# A nanobody against a ClpX-type ZB domain

The target, a ClpX-type ZB domain-containing protein from Clostridia (possibly a single domain of it): MDASRCLRCGNALTPDDTGAHRKLVNRGATAFICVRCLAGFLGVTEPFLREKIEYFRKSGCTLFQLQSSGDL

The starting binder, a 120-residue nanobody: QVQLQESGGGLVQAGGSLRLSCAASGSDSIFIVMGWYRQAPGKQRELVAHSRLYLESEYADSVKGRFTISRDNAKNTVYLQMNSLKPEDTAVYYCNARGLDSLLRILDYWGQGTQVTVSS

Predicted starting complex, target first:
């Protein structure tokens, strides 16, 4: 089981993907679905769920403390 | 296996109240998504309310302010408090629970339905 990829769609996972899965499904998860697939499971849109992720980040949730290092 | 059992339906006069219950059995874990749908004769099944464990509840516009979804996780039960009932609320009400299996596939579970009839 490849924990670096979404188990539903196969896309590469980001820290926000795994953080959202742990926050909203199973804190102890070792296999994940991405935010797009998770939005489908929860019955919400992906943009809505990404806004909730930003809310959690700004509220201090440690699952979302890491940001992409692609910015210099 | 997972079974959902609705109760609390019946006949009530317009303006009255009912409380629906849906008890889940056969699962060791709490469902992340539970909700209520309804289907009136000749119409498609429509969402009434969703309870999501870590997100706010969602309501159909036609029931906002009148209906409240809640849960008791210790009893693995979801409730729908229905106030200010109207004849248009007459339908079979179905409980839904949504889970993920060990392969993270989406599983939907449905109750058998409970009739709500609102007389004028």
């Amino acid at each position: 089981m490849d924990a670096s990829r979404c188990l539903r769609c196969g896309n590469a996972l980001t820290p926000d993907d795994t953080g959202a899965h742990r926050k909203l499904v199973n804190r102890g998860a070792t296999a994940f679905i991405c935010v797009r697939c998770l939005a489908g499971f929860l019955g919400v849109t992906e943009p809505f769920l990404r806004e909730k992720i930003e809310y959690f980040r700004k509220s201090g949730c440690t699952l979302f403390q890491l940001q992409s290092s692609g910015d210099l | 296996q997972v079974q959902l059992q609705e109760s609390g339906g019946g006949l009530v006069q317009a303006g009255g109240s009912l409380r629906l219950s849906c008890a889940a059995s056969g699962s060791d874990s709490i469902f992340i998504v539970m909700g209520w749908y309804r289907q009136a004769p000749g119409k498609q099944r429509e969402l009434v309310a969703h309870s999501r464990l870590y997100l706010e509840s969602e309501y159909a516009d036609s029931v906002k302010g009148r209906f409240t979804i809640s849960r008791d996780n210790a009893k693995n039960t979801v409730y729908l408090q229905m106030n200010s009932l109207k004849p248009e609320d007459t339908a079979v009400y179905y409980c839904n629970a949504r889970g993920l299996d060990s392969l993270l596939r989406i599983l939907d579970y449905w109750g058998q339905g409970t009739q709500v009839t609102v007389s004028s």

In the starting complex, the nanobody covered a largely hydrophobic site. CDR1 and CDR3 converged on the target's helical residue Phe41, CDR2 lay against target Leu24, Leu42 and Lys52, and CDR3 also reached the loop residues around target Leu7 and Phe32. Numbering runs sequentially along each chain and follows no antibody scheme.

All structures and outcomes here reflect a computational prediction of the interface, and none was measured at the bench. Each variant was made from, and compared with, the baseline, meaning the best design up to that point. Mutations are always in the binder.

## CDR3 at target Phe41

The first variant, p.Leu100Ile, changed a CDR3 leucine that rested against target Phe41. It was predicted to bind far worse, and no reliable pose emerged. The two isomers are about equally hydrophobic, so shape was the likely issue: isoleucine branches at the β-carbon, close to the backbone.

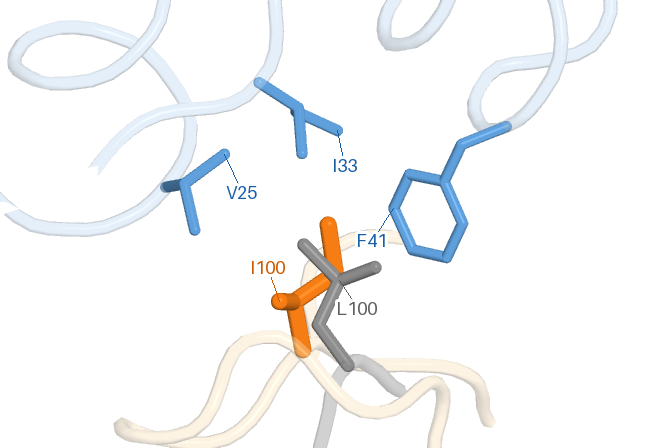
The p.Leu100Ile site with target Val25, Ile33 and Phe41; close-ups show the old side chain in gray, the new one in orange and target residues in blue. These views use one predicted model apiece and draw its polar contacts as dashes; only those that persist from model to model count as bonds in the text.

Next, p.Arg98Gln and p.Gly99Thr were made together. Binder Arg98 had lain along target Phe41 and hydrogen-bonded to its backbone, while Gly99 only grazed it. The pair brought a large predicted loss, with the binder's placement left uncertain. Glutamine may have lacked arginine's reach, or threonine may have strained the loop; the effects could not be separated.

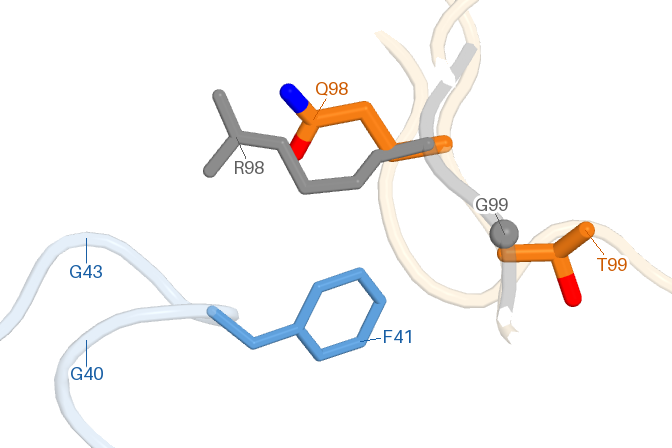
Mutations p.Arg98Gln and p.Gly99Thr beside target Gly40, Phe41 and Gly43.

## Hydrophobic contacts across the three loops

In CDR2, p.Leu55Phe replaced a leucine touching target Leu24 and Lys52. Predicted binding was essentially unchanged, and leucine stayed. The ring kept both partners and added target Leu42, while binder Tyr54 reached target Lys23. However, binder Ile32 and Val33 left target Phe41, and binder Glu56 lost its salt bridge to target Lys52, so gains and losses may have cancelled.

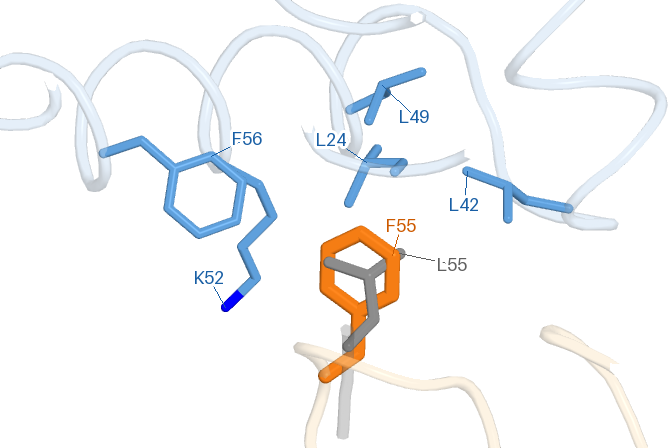
Mutation p.Leu55Phe among target Leu24, Leu42, Leu49, Lys52 and Phe56.

The CDR1 mutation p.Ile32Met altered a residue spanning target Val25 and Phe41. This variant was a poorer predicted binder. Methionine kept those contacts and extended to target Leu24, but binder Val33 came off target Phe41 and binder Leu55 off target Leu24. The longer chain seemed to gain its contact at its neighbours' expense.

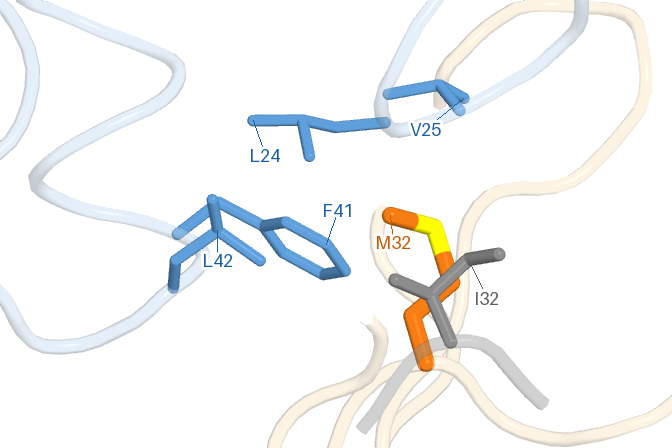
Mutation p.Ile32Met with target Leu24, Val25, Phe41 and Leu42.

With p.Leu100Val, the leucine on target Phe41 changed again. The modelled interface deteriorated sharply and had no well-defined geometry. Valine is shorter than leucine and, like isoleucine, β-branched, which again suggested a need for leucine's shape.

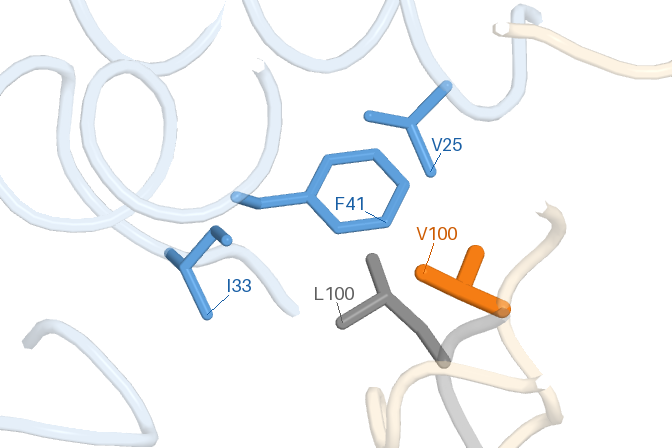
Mutation p.Leu100Val near target Val25, Ile33 and Phe41.

Another variant combined p.Leu55Tyr with p.Leu104Ser. Binder Leu55 had contacted target Leu24 and Lys52, and Leu104 had nestled among target Leu7, His21, Ala31, Phe32 and Ile33. The result was a much poorer predicted binder that could not be placed with confidence. A small polar serine would plausibly leave that pocket unfilled, although the tyrosine could also have contributed.

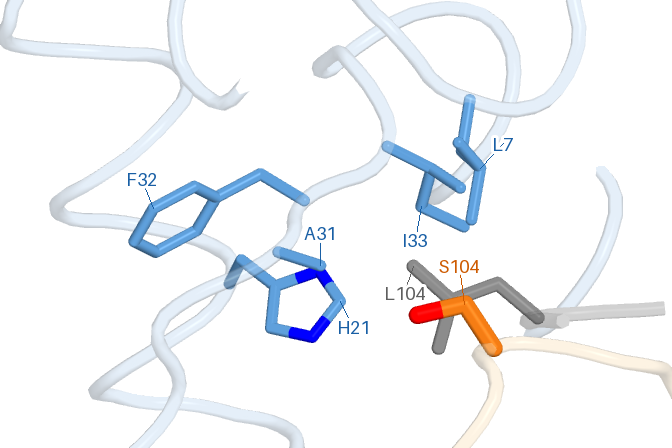
Mutation p.Leu104Ser with target Leu7, His21, Ala31, Phe32 and Ile33, the variant superposed on the earlier design's pose.

## CDR2 and CDR1 around target Leu24 and Leu42

Two CDR2 mutations, p.Arg52Ile and p.Tyr54Gly, removed an arginine hydrogen-bonded to the backbone of target Leu42 and a tyrosine leaning on target Leu24. This variant was predicted to bind better and became the baseline. Binder Ile52 made a nonpolar contact with target Leu42, while Gly54 merely brushed target Leu24 and Phe56. Binder His50 also gained target Gly43, and binder Leu55 gained target Phe56. Shedding two large side chains may have let CDR2 settle closer, though neither mutation was tested alone.

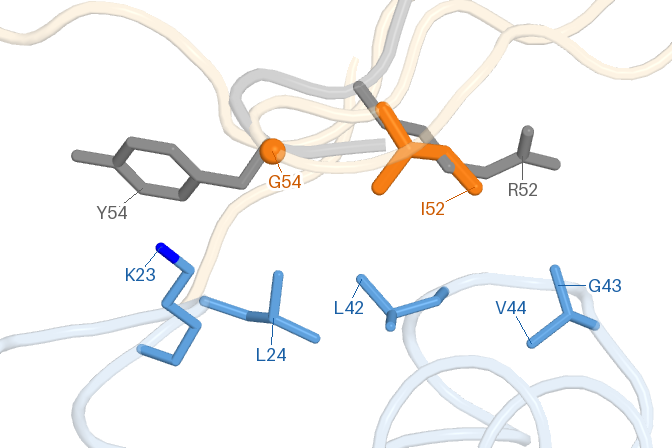
Mutations p.Arg52Ile and p.Tyr54Gly with target Lys23, Leu24, Leu42, Gly43 and Val44.

On this background, p.Leu55Asp put a carboxylate where leucine had met target Leu24, Lys52 and Phe56. A large predicted loss followed, without a trustworthy pose. Despite the nearby lysine, aspartate was probably too costly to bury on this oily surface, where leucine and, earlier, phenylalanine had been accommodated.

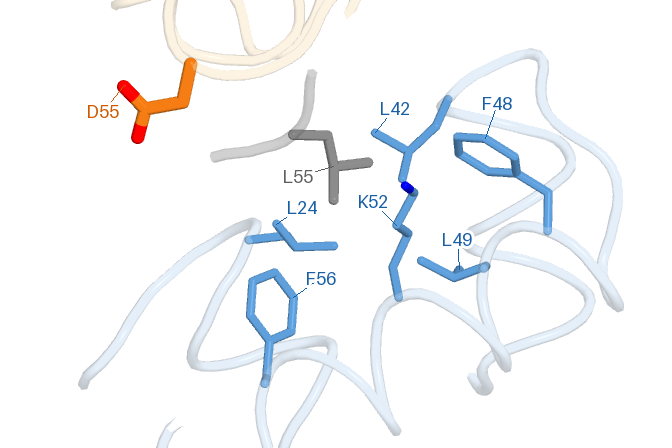
Mutation p.Leu55Asp with target Leu24, Leu42, Phe48, Leu49, Lys52 and Phe56, the variant superposed on the earlier design's pose.

The mutation p.Gly54Leu restored a side chain where glycine had only skimmed target Leu24 and Phe56. The prediction hardly moved, so glycine remained. Leucine did contact target Lys23 and Leu24, but packing at this position apparently added little.

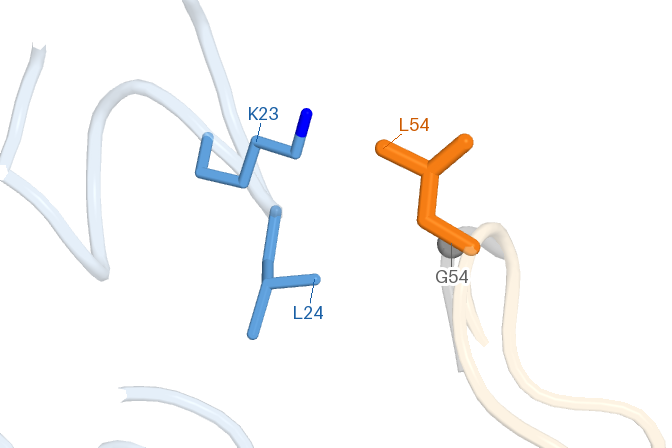
Mutation p.Gly54Leu beside target Lys23 and Leu24.

In CDR1, p.Val33Trp enlarged a valine that now sat against target Leu42. The variant was predicted to bind much worse, and its pose was unresolved. An indole was probably too bulky for a space that suited valine.

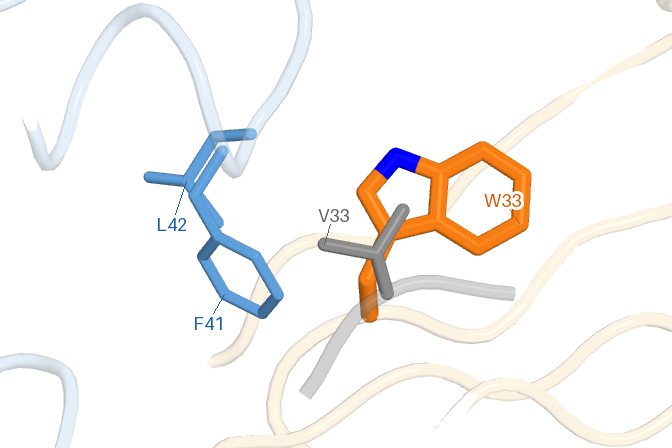
Mutation p.Val33Trp facing target Phe41 and Leu42.

Target Leu42 was also the partner of the isoleucine replaced in p.Ile52Phe. Here the modelled interface deteriorated greatly. The ring lay instead against target Leu24, Phe48, Leu49, Lys52 and Phe56, and binder Leu55 reached target Tyr55. Binder Ile32 traded target Val25 and Phe41 for Leu24 and Leu42, and binder His50 lost target Gly43. The aromatic group seemed to shift the whole nanobody into a less favorable position, however well surrounded the ring itself was.

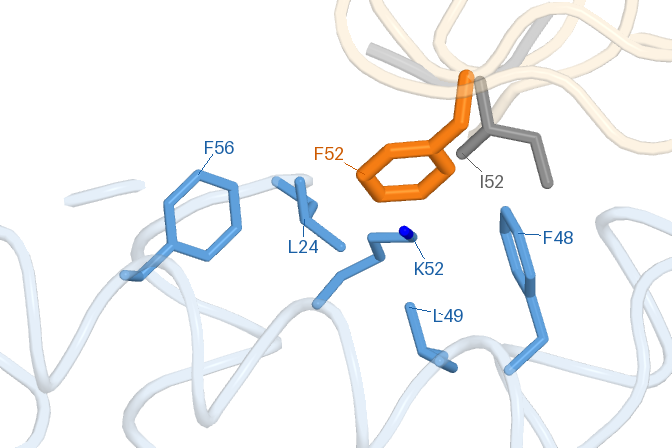
Mutation p.Ile52Phe with target Leu24, Phe48, Leu49, Lys52 and Phe56, the old binder superposed on the new pose.

Then p.Val33Ser made the valine on target Leu42 smaller and polar. This was a far poorer predicted binder, with no dependable docking arrangement. Taken with the tryptophan result, it suggested that the position needed a side chain both compact and hydrophobic.

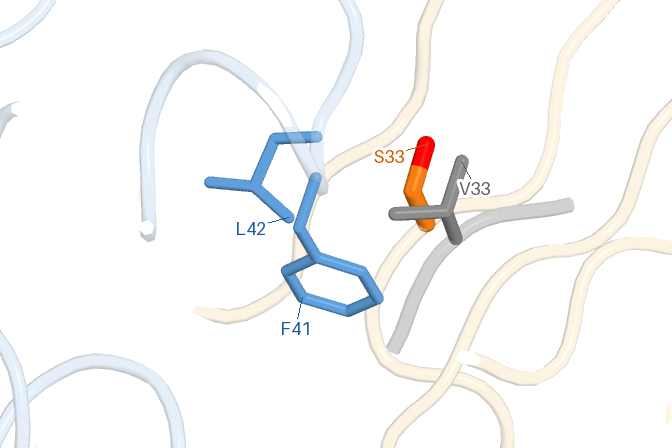
Mutation p.Val33Ser facing target Phe41 and Leu42.

## The flanks of CDR2 and CDR3

The CDR3 mutation p.Leu103Phe changed a residue in only glancing contact with target Leu7. Predicted binding stayed about level, and the mutation was not kept. Phenylalanine made the same marginal contact, presumably leaving most of its ring unused.

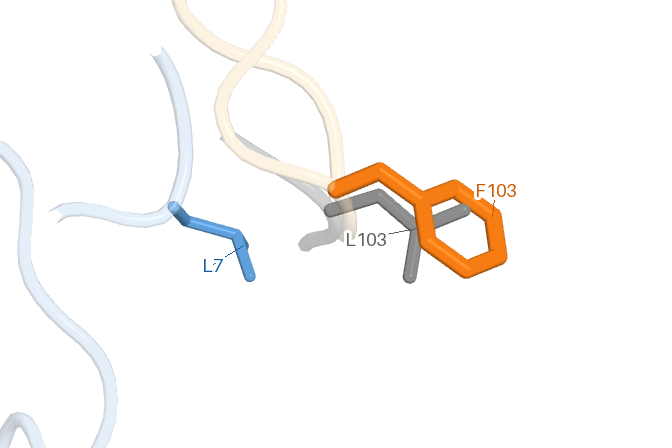
Mutation p.Leu103Phe near target Leu7.

In CDR2, p.Glu58Gln neutralized a glutamate lying against target Phe48. The modelled interface improved, and this variant became the baseline. Glutamine retained target Phe48 and added Val44; elsewhere, binder Glu56 reached target Phe48 and binder Ile106 reached target Arg8. An amide is easier to desolvate than a carboxylate, which probably suited these nonpolar neighbours.

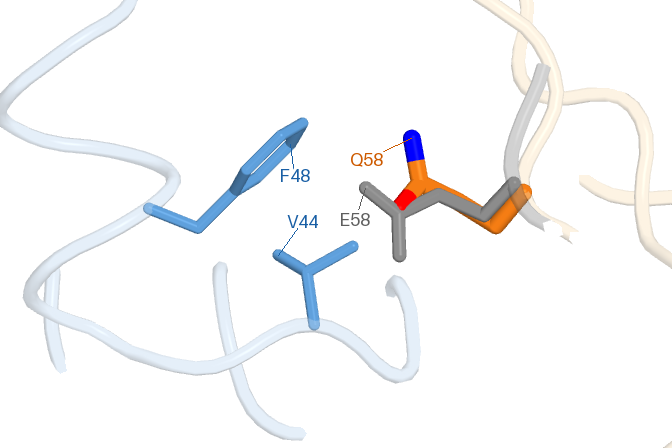
Mutation p.Glu58Gln with target Val44 and Phe48.

The next variant paired p.Glu56Val with p.Ile106Gly. Binder Glu56 had touched target Phe48 and formed the salt bridge with target Lys52, while Ile106 had rested on target Arg8 and Phe41. The predicted loss was large, and no convincing pose remained. Removing either the charge pair or the isoleucine's nonpolar surface could have been responsible.

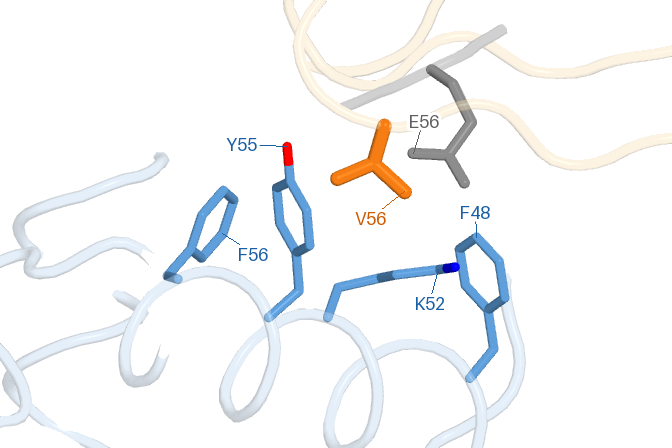
Mutation p.Glu56Val with target Phe48, Lys52, Tyr55 and Phe56.

With p.Leu103Asn, the leucine at the fringe of target Leu7 became polar. The variant was predicted to bind about as well as the baseline, which was retained. Asparagine likewise scarcely met target Leu7. Similar results for aliphatic, aromatic and polar residues suggested that this side chain contributed little.

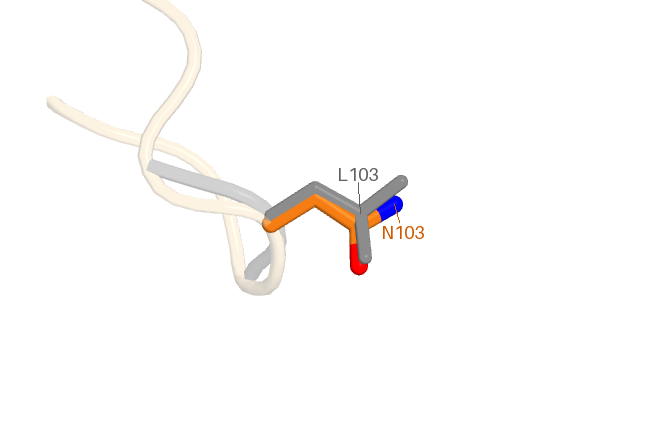
Mutation p.Leu103Asn, with no target residue close enough to be drawn.

The mutation p.Gly99Asn added a side chain where glycine had made faint contact with target Phe41. It yielded a predicted gain and was carried into the baseline. Asparagine's contact was just as faint, so the contacts did not explain the improvement. An effect on CDR3 conformation was possible, since asparagine tolerates some backbone angles otherwise typical of glycine.

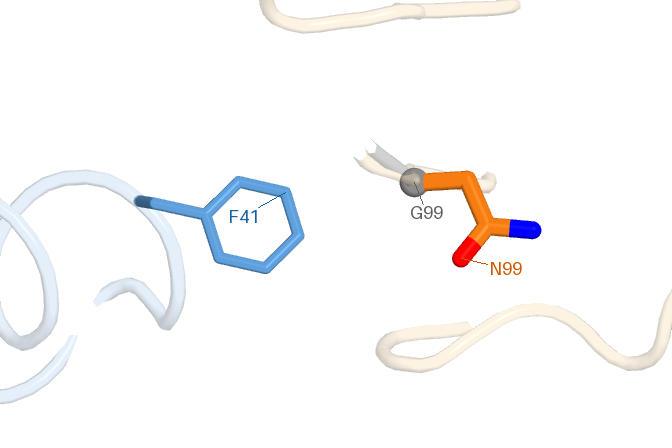
Mutation p.Gly99Asn beside target Phe41.

## The leucines facing the target's helices

By now binder Leu100 touched both target Val25 and Phe41, and p.Leu100Thr replaced it. The variant was predicted to bind far worse. Threonine kept only target Phe41, and binder Arg98 lost a hydrogen bond that it made in the baseline to the backbone of target Leu42. All three β-branched replacements had fared badly, suggesting that leucine's more distant branch point mattered for fitting this surface.

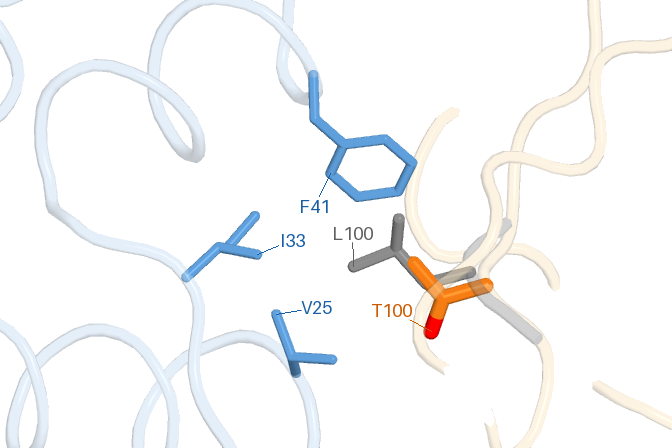
Mutation p.Leu100Thr with target Val25, Ile33 and Phe41.

In p.Leu55Trp, an indole replaced the leucine contacting target Leu24, Lys52 and Phe56. The modelled interface deteriorated severely. Tryptophan spread across target Leu24, Leu42, Val44, Phe48, Leu49 and Lys52, but no longer met Phe56. Binder Glu56 lost its packing with target Phe48 and Lys52, and binder Gln58 lost target Val44. Phenylalanine had been tolerated on the starting background, whereas this larger ring probably pushed neighbouring CDR2 residues away.

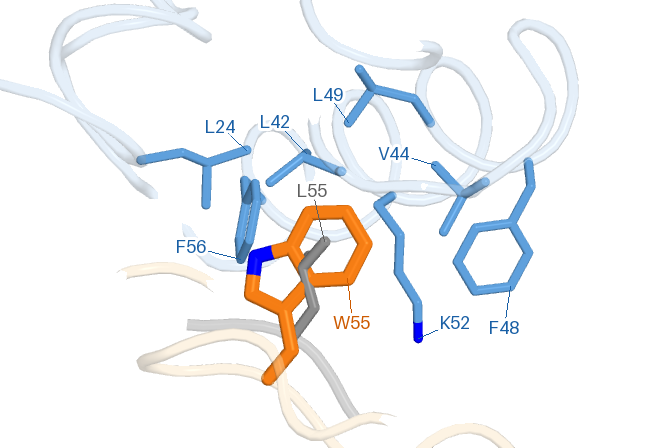
Mutation p.Leu55Trp among target Leu24, Leu42, Val44, Phe48, Leu49, Lys52 and Phe56.

## The whole interface

The best design overall carried p.Arg52Ile, p.Tyr54Gly, p.Glu58Gln and p.Gly99Asn. It was predicted to bind far better than the starting nanobody, with a confidently modelled interface.

Its sequence: QVQLQESGGGLVQAGGSLRLSCAASGSDSIFIVMGWYRQAPGKQRELVAHSILGLESQYADSVKGRFTISRDNAKNTVYLQMNSLKPEDTAVYYCNARNLDSLLRILDYWGQGTQVTVSS

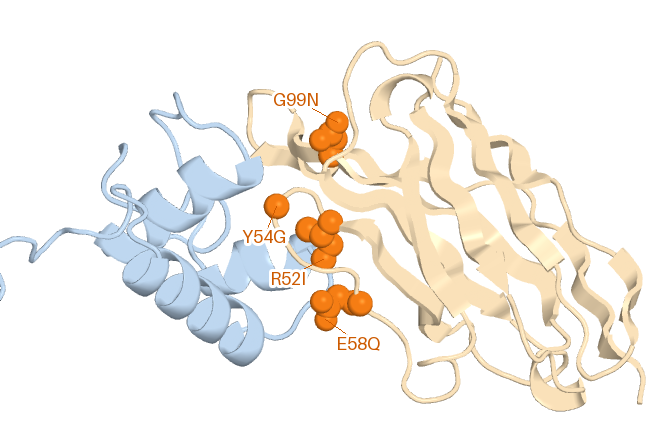
The final complex, with the target in pale blue, the binder in pale orange and side chains that differ from the start as orange spheres.

The predictions favored closely fitted aliphatic side chains over the target's hydrophobic helices. Target Val25 and Phe41 were best served by binder Ile32 and Leu100, and target Leu42 by compact binder Val33 and Ile52. Target Leu24, Lys52 and Phe56 suited a medium-sized hydrophobe at binder position 55. Beside target Val44 and Phe48, neutral glutamine was preferred to glutamate at binder position 58.

Several other binder residues appeared worth preserving, although they were changed only in pairs: Arg98 on target Phe41 and the Leu42 backbone, Glu56 opposite target Lys52, Leu104 in the pocket by target Leu7, and Ile106 on target Arg8 and Phe41. Binder positions 54 and 103 were permissive, and asparagine was favored over glycine at 99.

The predictions argued against β-branching at binder position 100, polar or charged replacements such as serine at 33 and aspartate at 55, and oversized rings at 33, 52 or 55. Extra contacts from one large side chain brought no predicted benefit when its neighbours lost theirs.